# A minibinder on the strand and helix of MoaE

The surface that this binder covers is formed mainly by a β-strand, the loop that follows it and a neighbouring helix rich in charged residues. It belongs to the molybdenum cofactor biosynthesis protein MoaE from Methanogenium.

Target sequence: MISIQKEDIDIGSLIQQSRDIDMGAQVVFVGTVRDDGIEAIEFEADRETAIADLRALAAEAMDKFGLISVDIIHRDGLLEKGETILVIIAGAAHREEGFDGCRFIIEEIKRYVPIWKKDITATGESHWHD

Starting minibinder, 76 residues: GEVIRVILTPEEFEDFVREELSPYSDLADFLIDLVEEMLDYGDSVILVGSDGLPDIEKIKVSVDEDDTITIEIFYN

At the outset, the binder's second strand pairs with the target strand between Gly24 and Thr32, and its second helix lies against target Arg95, Glu96, Phe99 and Arg103. All structures and binding effects described here come from computation, with no measurement behind them. Each step makes one mutation in the template, the highest-ranking binder up to that point, and is compared with it.

## 1. I46D

I46D ranks far lower than the starting template. Binder Ile46 shares backbone hydrogen bonds with target Val28 and packs against it. With aspartate, no reliable binding pose emerges, probably because a charged group that favors strand structure poorly replaces a hydrophobic partner for the valine.

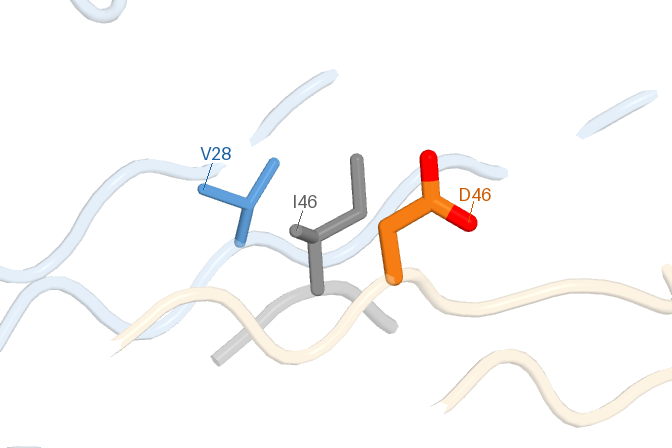
I46D beside target Val28, with the old side chain gray, the new one orange and target residues blue. The close-ups each come from a single predicted structure, whose polar contacts are dashed; the text counts only contacts that most of the models share.

## 2. Y41E

Y41E ranks higher and becomes the template. Binder Tyr41 packs on target Phe29 and hydrogen-bonds to target Glu107, whereas the glutamate only grazes target Arg34. The surroundings adjust: binder Asp33 gains a salt bridge to target Arg103, the binder's Gly42 backbone bonds to target Thr32, and binder Leu47 moves from target Arg95 to Phe99, which binder Leu34 leaves. The benefit may lie in this reseating more than in any direct contact.

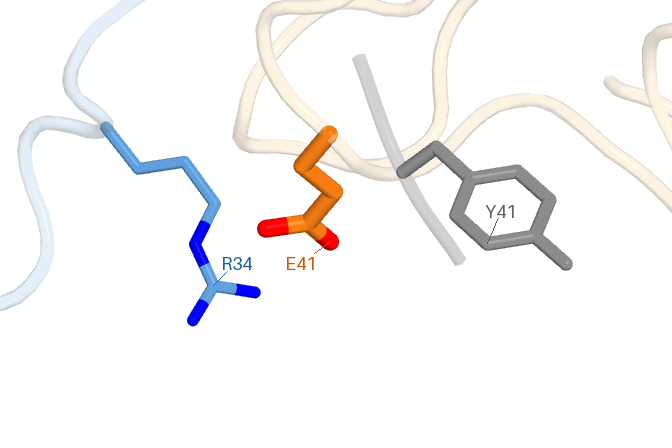
Y41E near target Arg34, with the old binder superimposed on the new pose.

## 3. V48S

With V48S the design ranks lower. Both residues keep the backbone pairing with target Gln26, so the contacts do not explain the drop. Valine's branched, nonpolar side chain may simply support the binder's strand better.

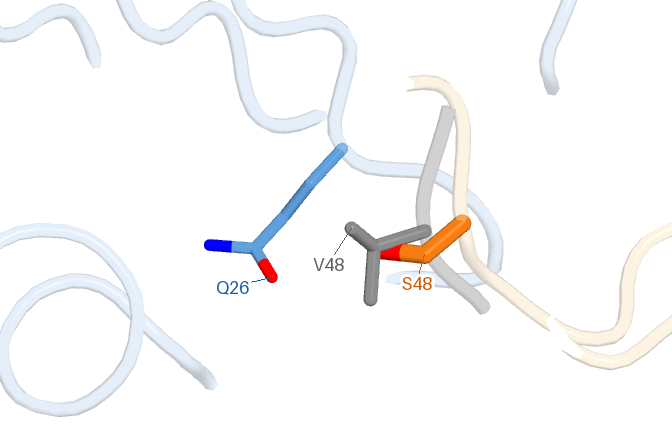
V48S alongside target Gln26.

## 4. D26P

D26P ranks far lower. Asp26, in the binder's second helix, forms a salt bridge with target Arg95, although it also lies near the like charge of target Glu96. Proline hardly reaches the arginine. Losing the ion pair is a likely cost, and proline may also distort the helix.

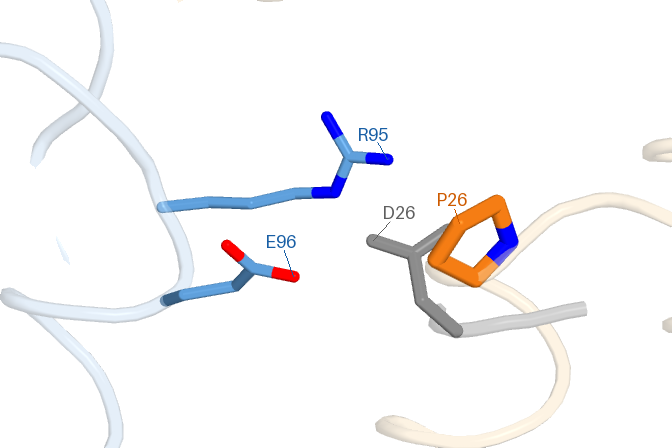
D26P with target Arg95 and Glu96.

## 5. S50Y

S50Y ranks below the template. In the loop after the binder's pairing strand, tyrosine retains serine's backbone bonding to target Gly24 but finds no contact for its ring. A salt bridge gained between binder Glu37 and target Arg103 does not compensate, and this turn may suit a small residue better.

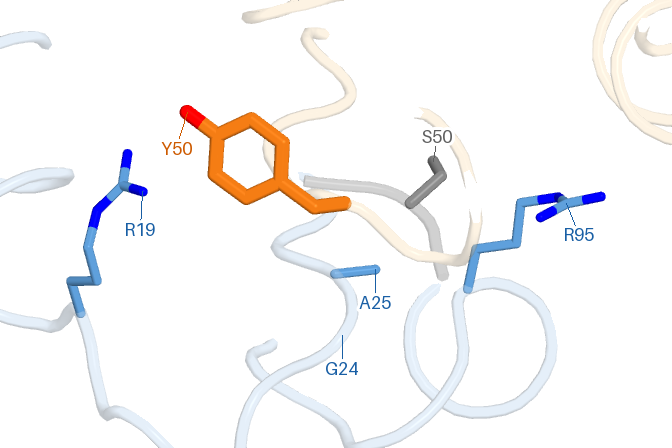
S50Y among target Arg19, Gly24, Ala25 and Arg95.

## 6. V48K

The ranking falls far lower with V48K. Valine pairs through its backbone with target Gln26, but the lysine variant cannot be placed on the target with confidence. A long, flexible side chain may fit this strand position badly, and its positive charge could be unwelcome near target Arg19.

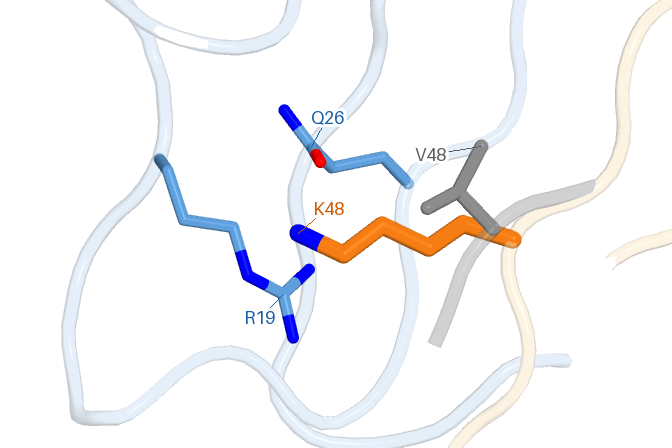
V48K superimposed on the earlier design's pose, with target Arg19 and Gln26.

## 7. I46F

I46F ranks lower. Phenylalanine keeps isoleucine's backbone bonds and packing with target Val28, and extends to target Val30. Broader contact therefore need not mean better fit. Together with the aspartate result, this suggests a preference for a hydrophobic side chain of moderate size.

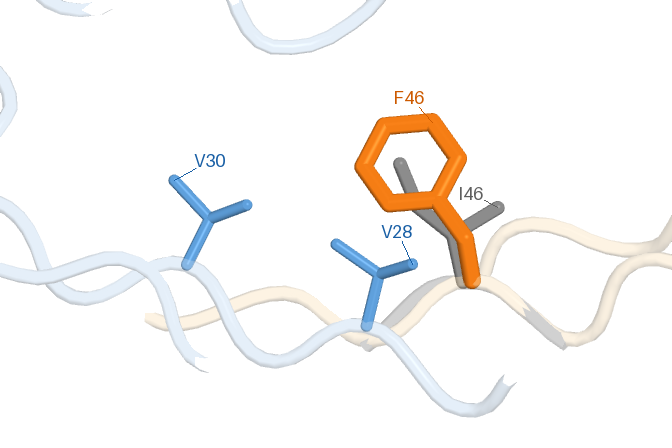
I46F against target Val28 and Val30.

## 8. E41D

E41D ranks about level with the template, so glutamate stays. Either acid only brushes target Arg34. The indifference to length fits the idea that step 2 owes more to removing tyrosine, or adding negative charge, than to a precise interaction.

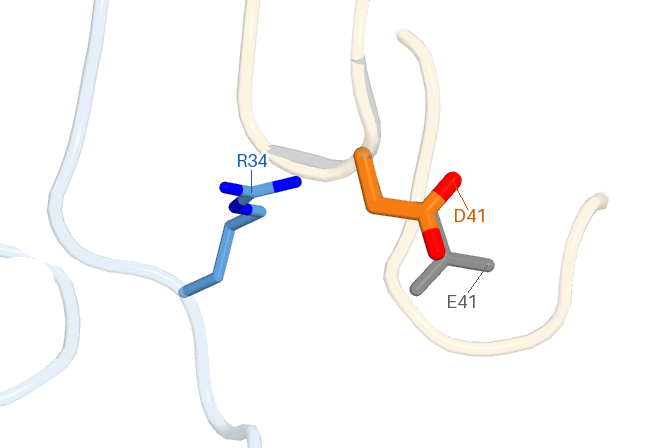
E41D near target Arg34.

## 9. S44I

S44I ranks far lower. Isoleucine preserves serine's backbone pairing with target Val30, but at the far end of the strand binder Ser50 loses its pairing with target Gly24. The added bulk may shift how the strands sit together, a cost that new contacts elsewhere do not repay.

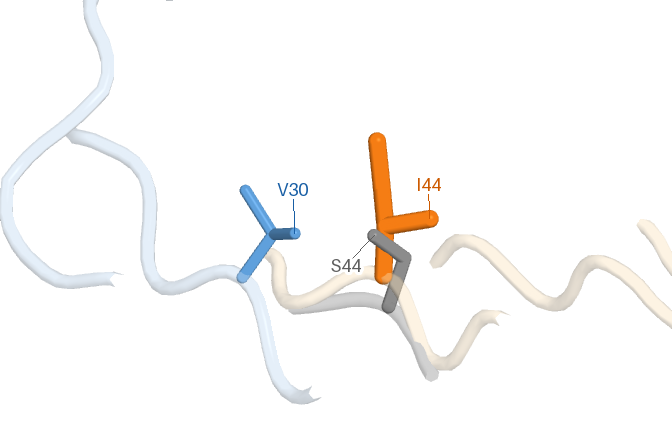
S44I opposite target Val30.

## 10. V48L

V48L also ranks far below the template. Leucine keeps the backbone bonds to target Gln26 and adds packing on target Ile15, so no lost contact accounts for the result. Since serine, lysine and leucine all trail valine, the position seems to need a compact, β-branched shape as well as nonpolar character.

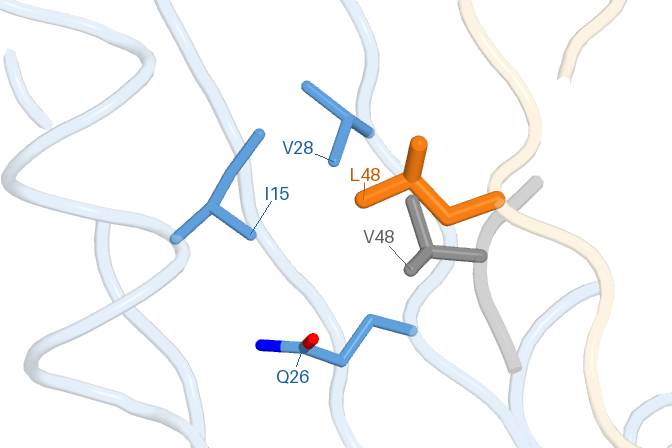
V48L with target Ile15, Gln26 and Val28.

## 11. E65Q

E65Q leaves the ranking essentially unchanged and is not kept. Glu65, in a binder loop, rests against target Asp35 despite their like charges. Glutamine keeps the contact and removes the charge, which suggests that the repulsion costs little here.

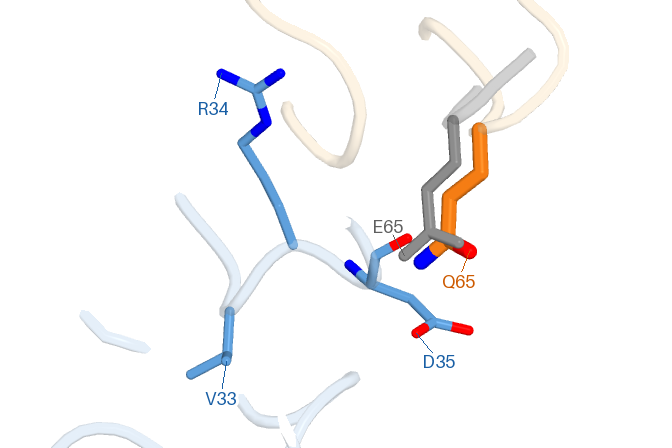
E65Q by target Val33, Arg34 and Asp35.

## 12. E65H

E65H ranks about the same as the template, which retains glutamate. Histidine gives up both the like-charge pairing and most of the contact with target Asp35. With different side chains faring alike, this loop position appears peripheral to recognition.

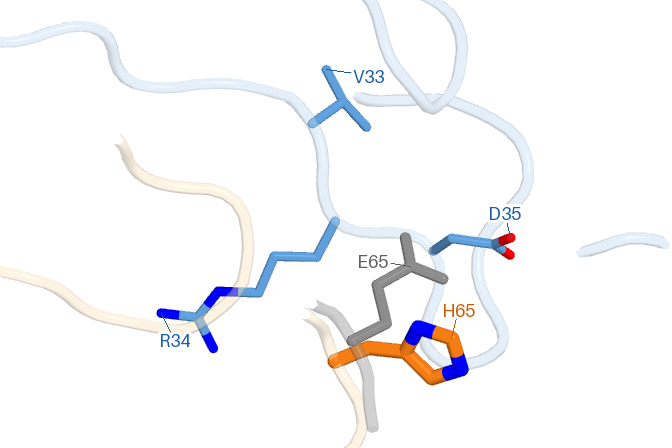
E65H by target Val33, Arg34 and Asp35.

## 13. D43F

D43F ranks higher and is carried forward with Y41E. In the template, Asp43 on the binder's strand lies against target Phe29. Phenylalanine keeps that contact and plausibly suits it better, setting an aromatic ring where a carboxylate meets a nonpolar surface. The binder's helix also engages target Arg103 further, through packing by Phe30 and a salt bridge from Glu37, and the binder's Leu39 backbone bonds to target Arg34.

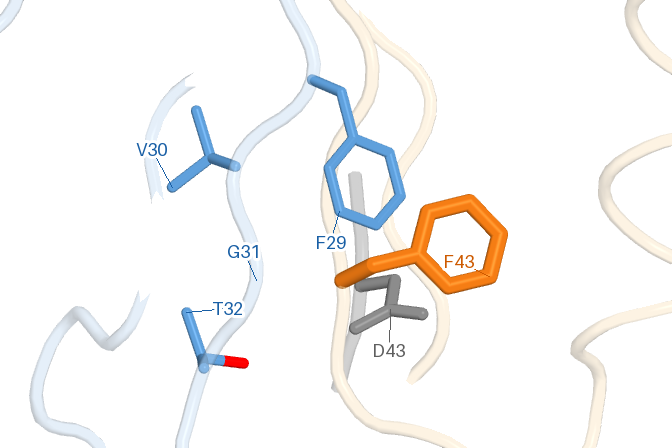
D43F with target Phe29, Val30, Gly31 and Thr32.

## 14. D51N

D51N ranks lower. Binder loop residue Asp51 contacts target Gly24, packs on and hydrogen-bonds to target His94, and bonds to the backbone of target Arg95. Asparagine retains Gly24 and a bond from its own backbone to Arg95, but loses the rest. A carboxylate is probably the better acceptor at the start of the target helix, though contacts lost elsewhere, including the bridge from binder Glu37 to target Arg103, may contribute.

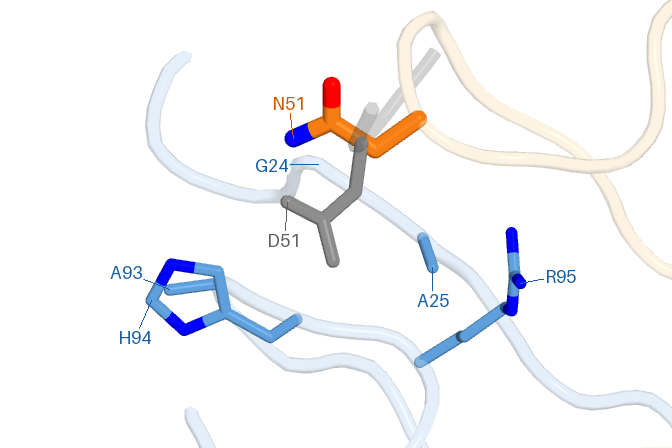
D51N with target Gly24, Ala25, Ala93, His94 and Arg95.

## 15. L39Q

With L39Q the design ranks lower. Both residues reach target Arg34 only through the backbone of this binder loop, so the interface offers no explanation. Leucine may help hold the binder's own fold.

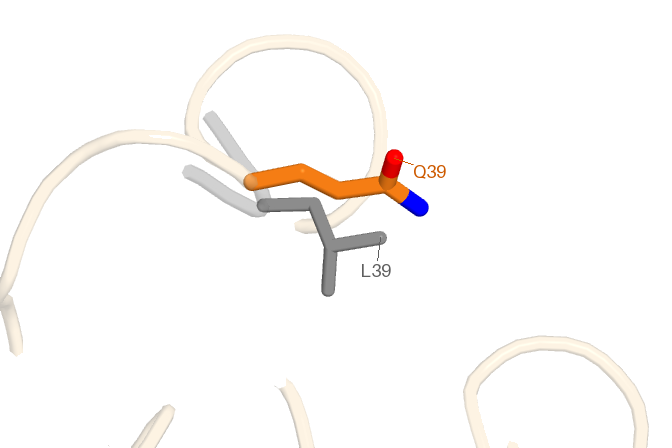
L39Q, with no target residue near enough to be drawn.

## 16. L34I

L34I ranks below the template. Leu34, in the binder's helix, lightly touches target Arg103 and Ile106, while isoleucine grazes only Ile106. Binder Phe30 also loses its packing on Arg103, although binder Met38 gains target Lys110. Branching next to the backbone suits helices less well and may disturb the seating of this one.

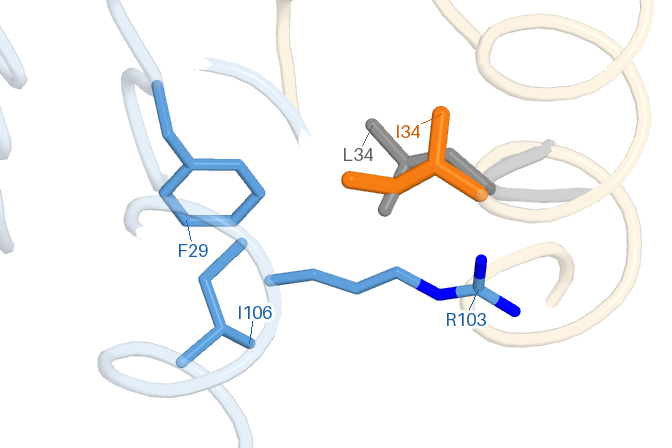
L34I with target Phe29, Arg103 and Ile106.

## 17. E37S

E37S makes no appreciable difference to the ranking and is set aside. Glu37, on the binder's helix, bridges to target Arg103 but sits near the like charge of target Glu107. Serine offers Arg103 a neutral hydrogen bond, so the lost attraction and relieved repulsion may roughly cancel.

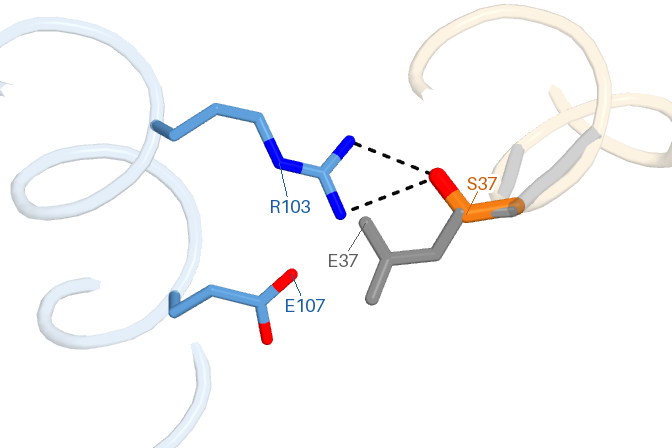
E37S with target Arg103 and Glu107.

## 18. G42E

G42E ranks higher, joining Y41E/D43F in the template. Binder Gly42 bonds to target Thr32 through its backbone alone. Glutamate keeps the strand pairing, adds a side-chain hydrogen bond to Thr32 and packs on target Arg34. These contacts, and a backbone less flexible than glycine's, probably secure this end of the strand. The gain comes despite lost interactions, among them binder Glu37 with target Arg103 and the backbone pairing of binder Asp51 with target Gly24.

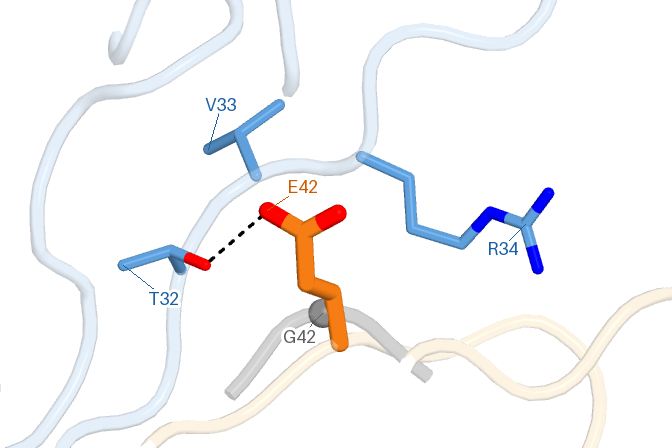
G42E with target Thr32, Val33 and Arg34.

## 19. V45P

V45P ranks far lower. Valine and proline alike make only slight contact with target Val28, but binder Leu47 loses its packing on target Phe99. Proline lacks an amide hydrogen and restricts the backbone, so it probably disrupts the strand that presents its neighbours to the target.

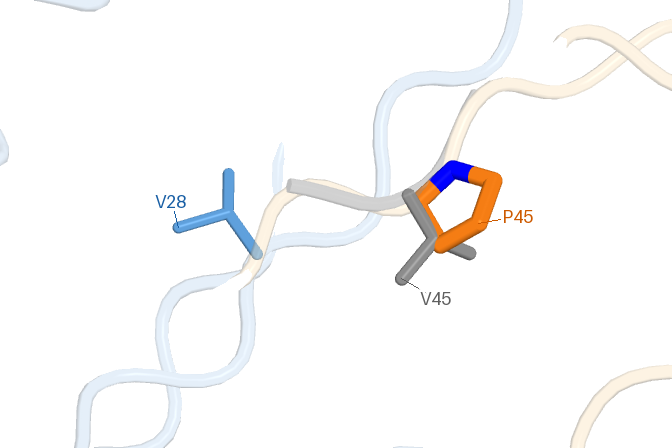
V45P near target Val28.

## The resulting design

The highest-ranking design is Y41E/G42E/D43F. It ranks far higher than the start, and its interface is predicted with confidence.

Final sequence: GEVIRVILTPEEFEDFVREELSPYSDLADFLIDLVEEMLDEEFSVILVGSDGLPDIEKIKVSVDEDDTITIEIFYN

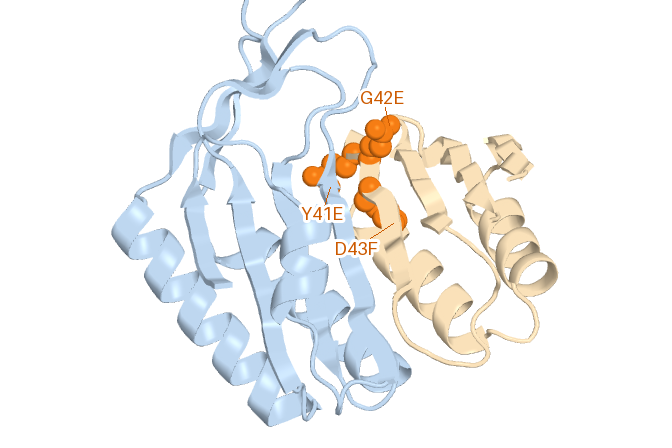
The final complex, with the target pale blue, the binder pale orange and the side chains that differ from the start as orange spheres.

## What MoaE asks of a binder

The predictions favor an intact strand whose residues 42, 44, 46, 48 and 50 pair with target Thr32, Val30, Val28, Gln26 and Gly24. Along it they prefer small serines at 44 and 50 and β-branched hydrophobic residues at 45, 46 and 48. They also favor an aromatic residue at 43 against target Phe29, glutamate at 42 by target Thr32 and Arg34, and an acid at 41, where glutamate bridges to target Lys110 and Lys117 in the final model.

On the target helix, that model places binder Leu27, Phe30 and Leu47 against Phe99, and binder Leu34 and Met38 against Ile106. Binder Asp26 and Asp33 pair with target Arg95 and Arg103. Of these, only 26 and 34 are varied, and the original residues are preferred, as are binder Leu39 and Asp51. Binder positions 37 and 65 tolerate the replacements tried.

The predictions disfavor proline at 26 or 45, aspartate at 46, serine or lysine at 48, and extra bulk at 44, 46, 48 or 50, even where the larger side chain reaches more of the target.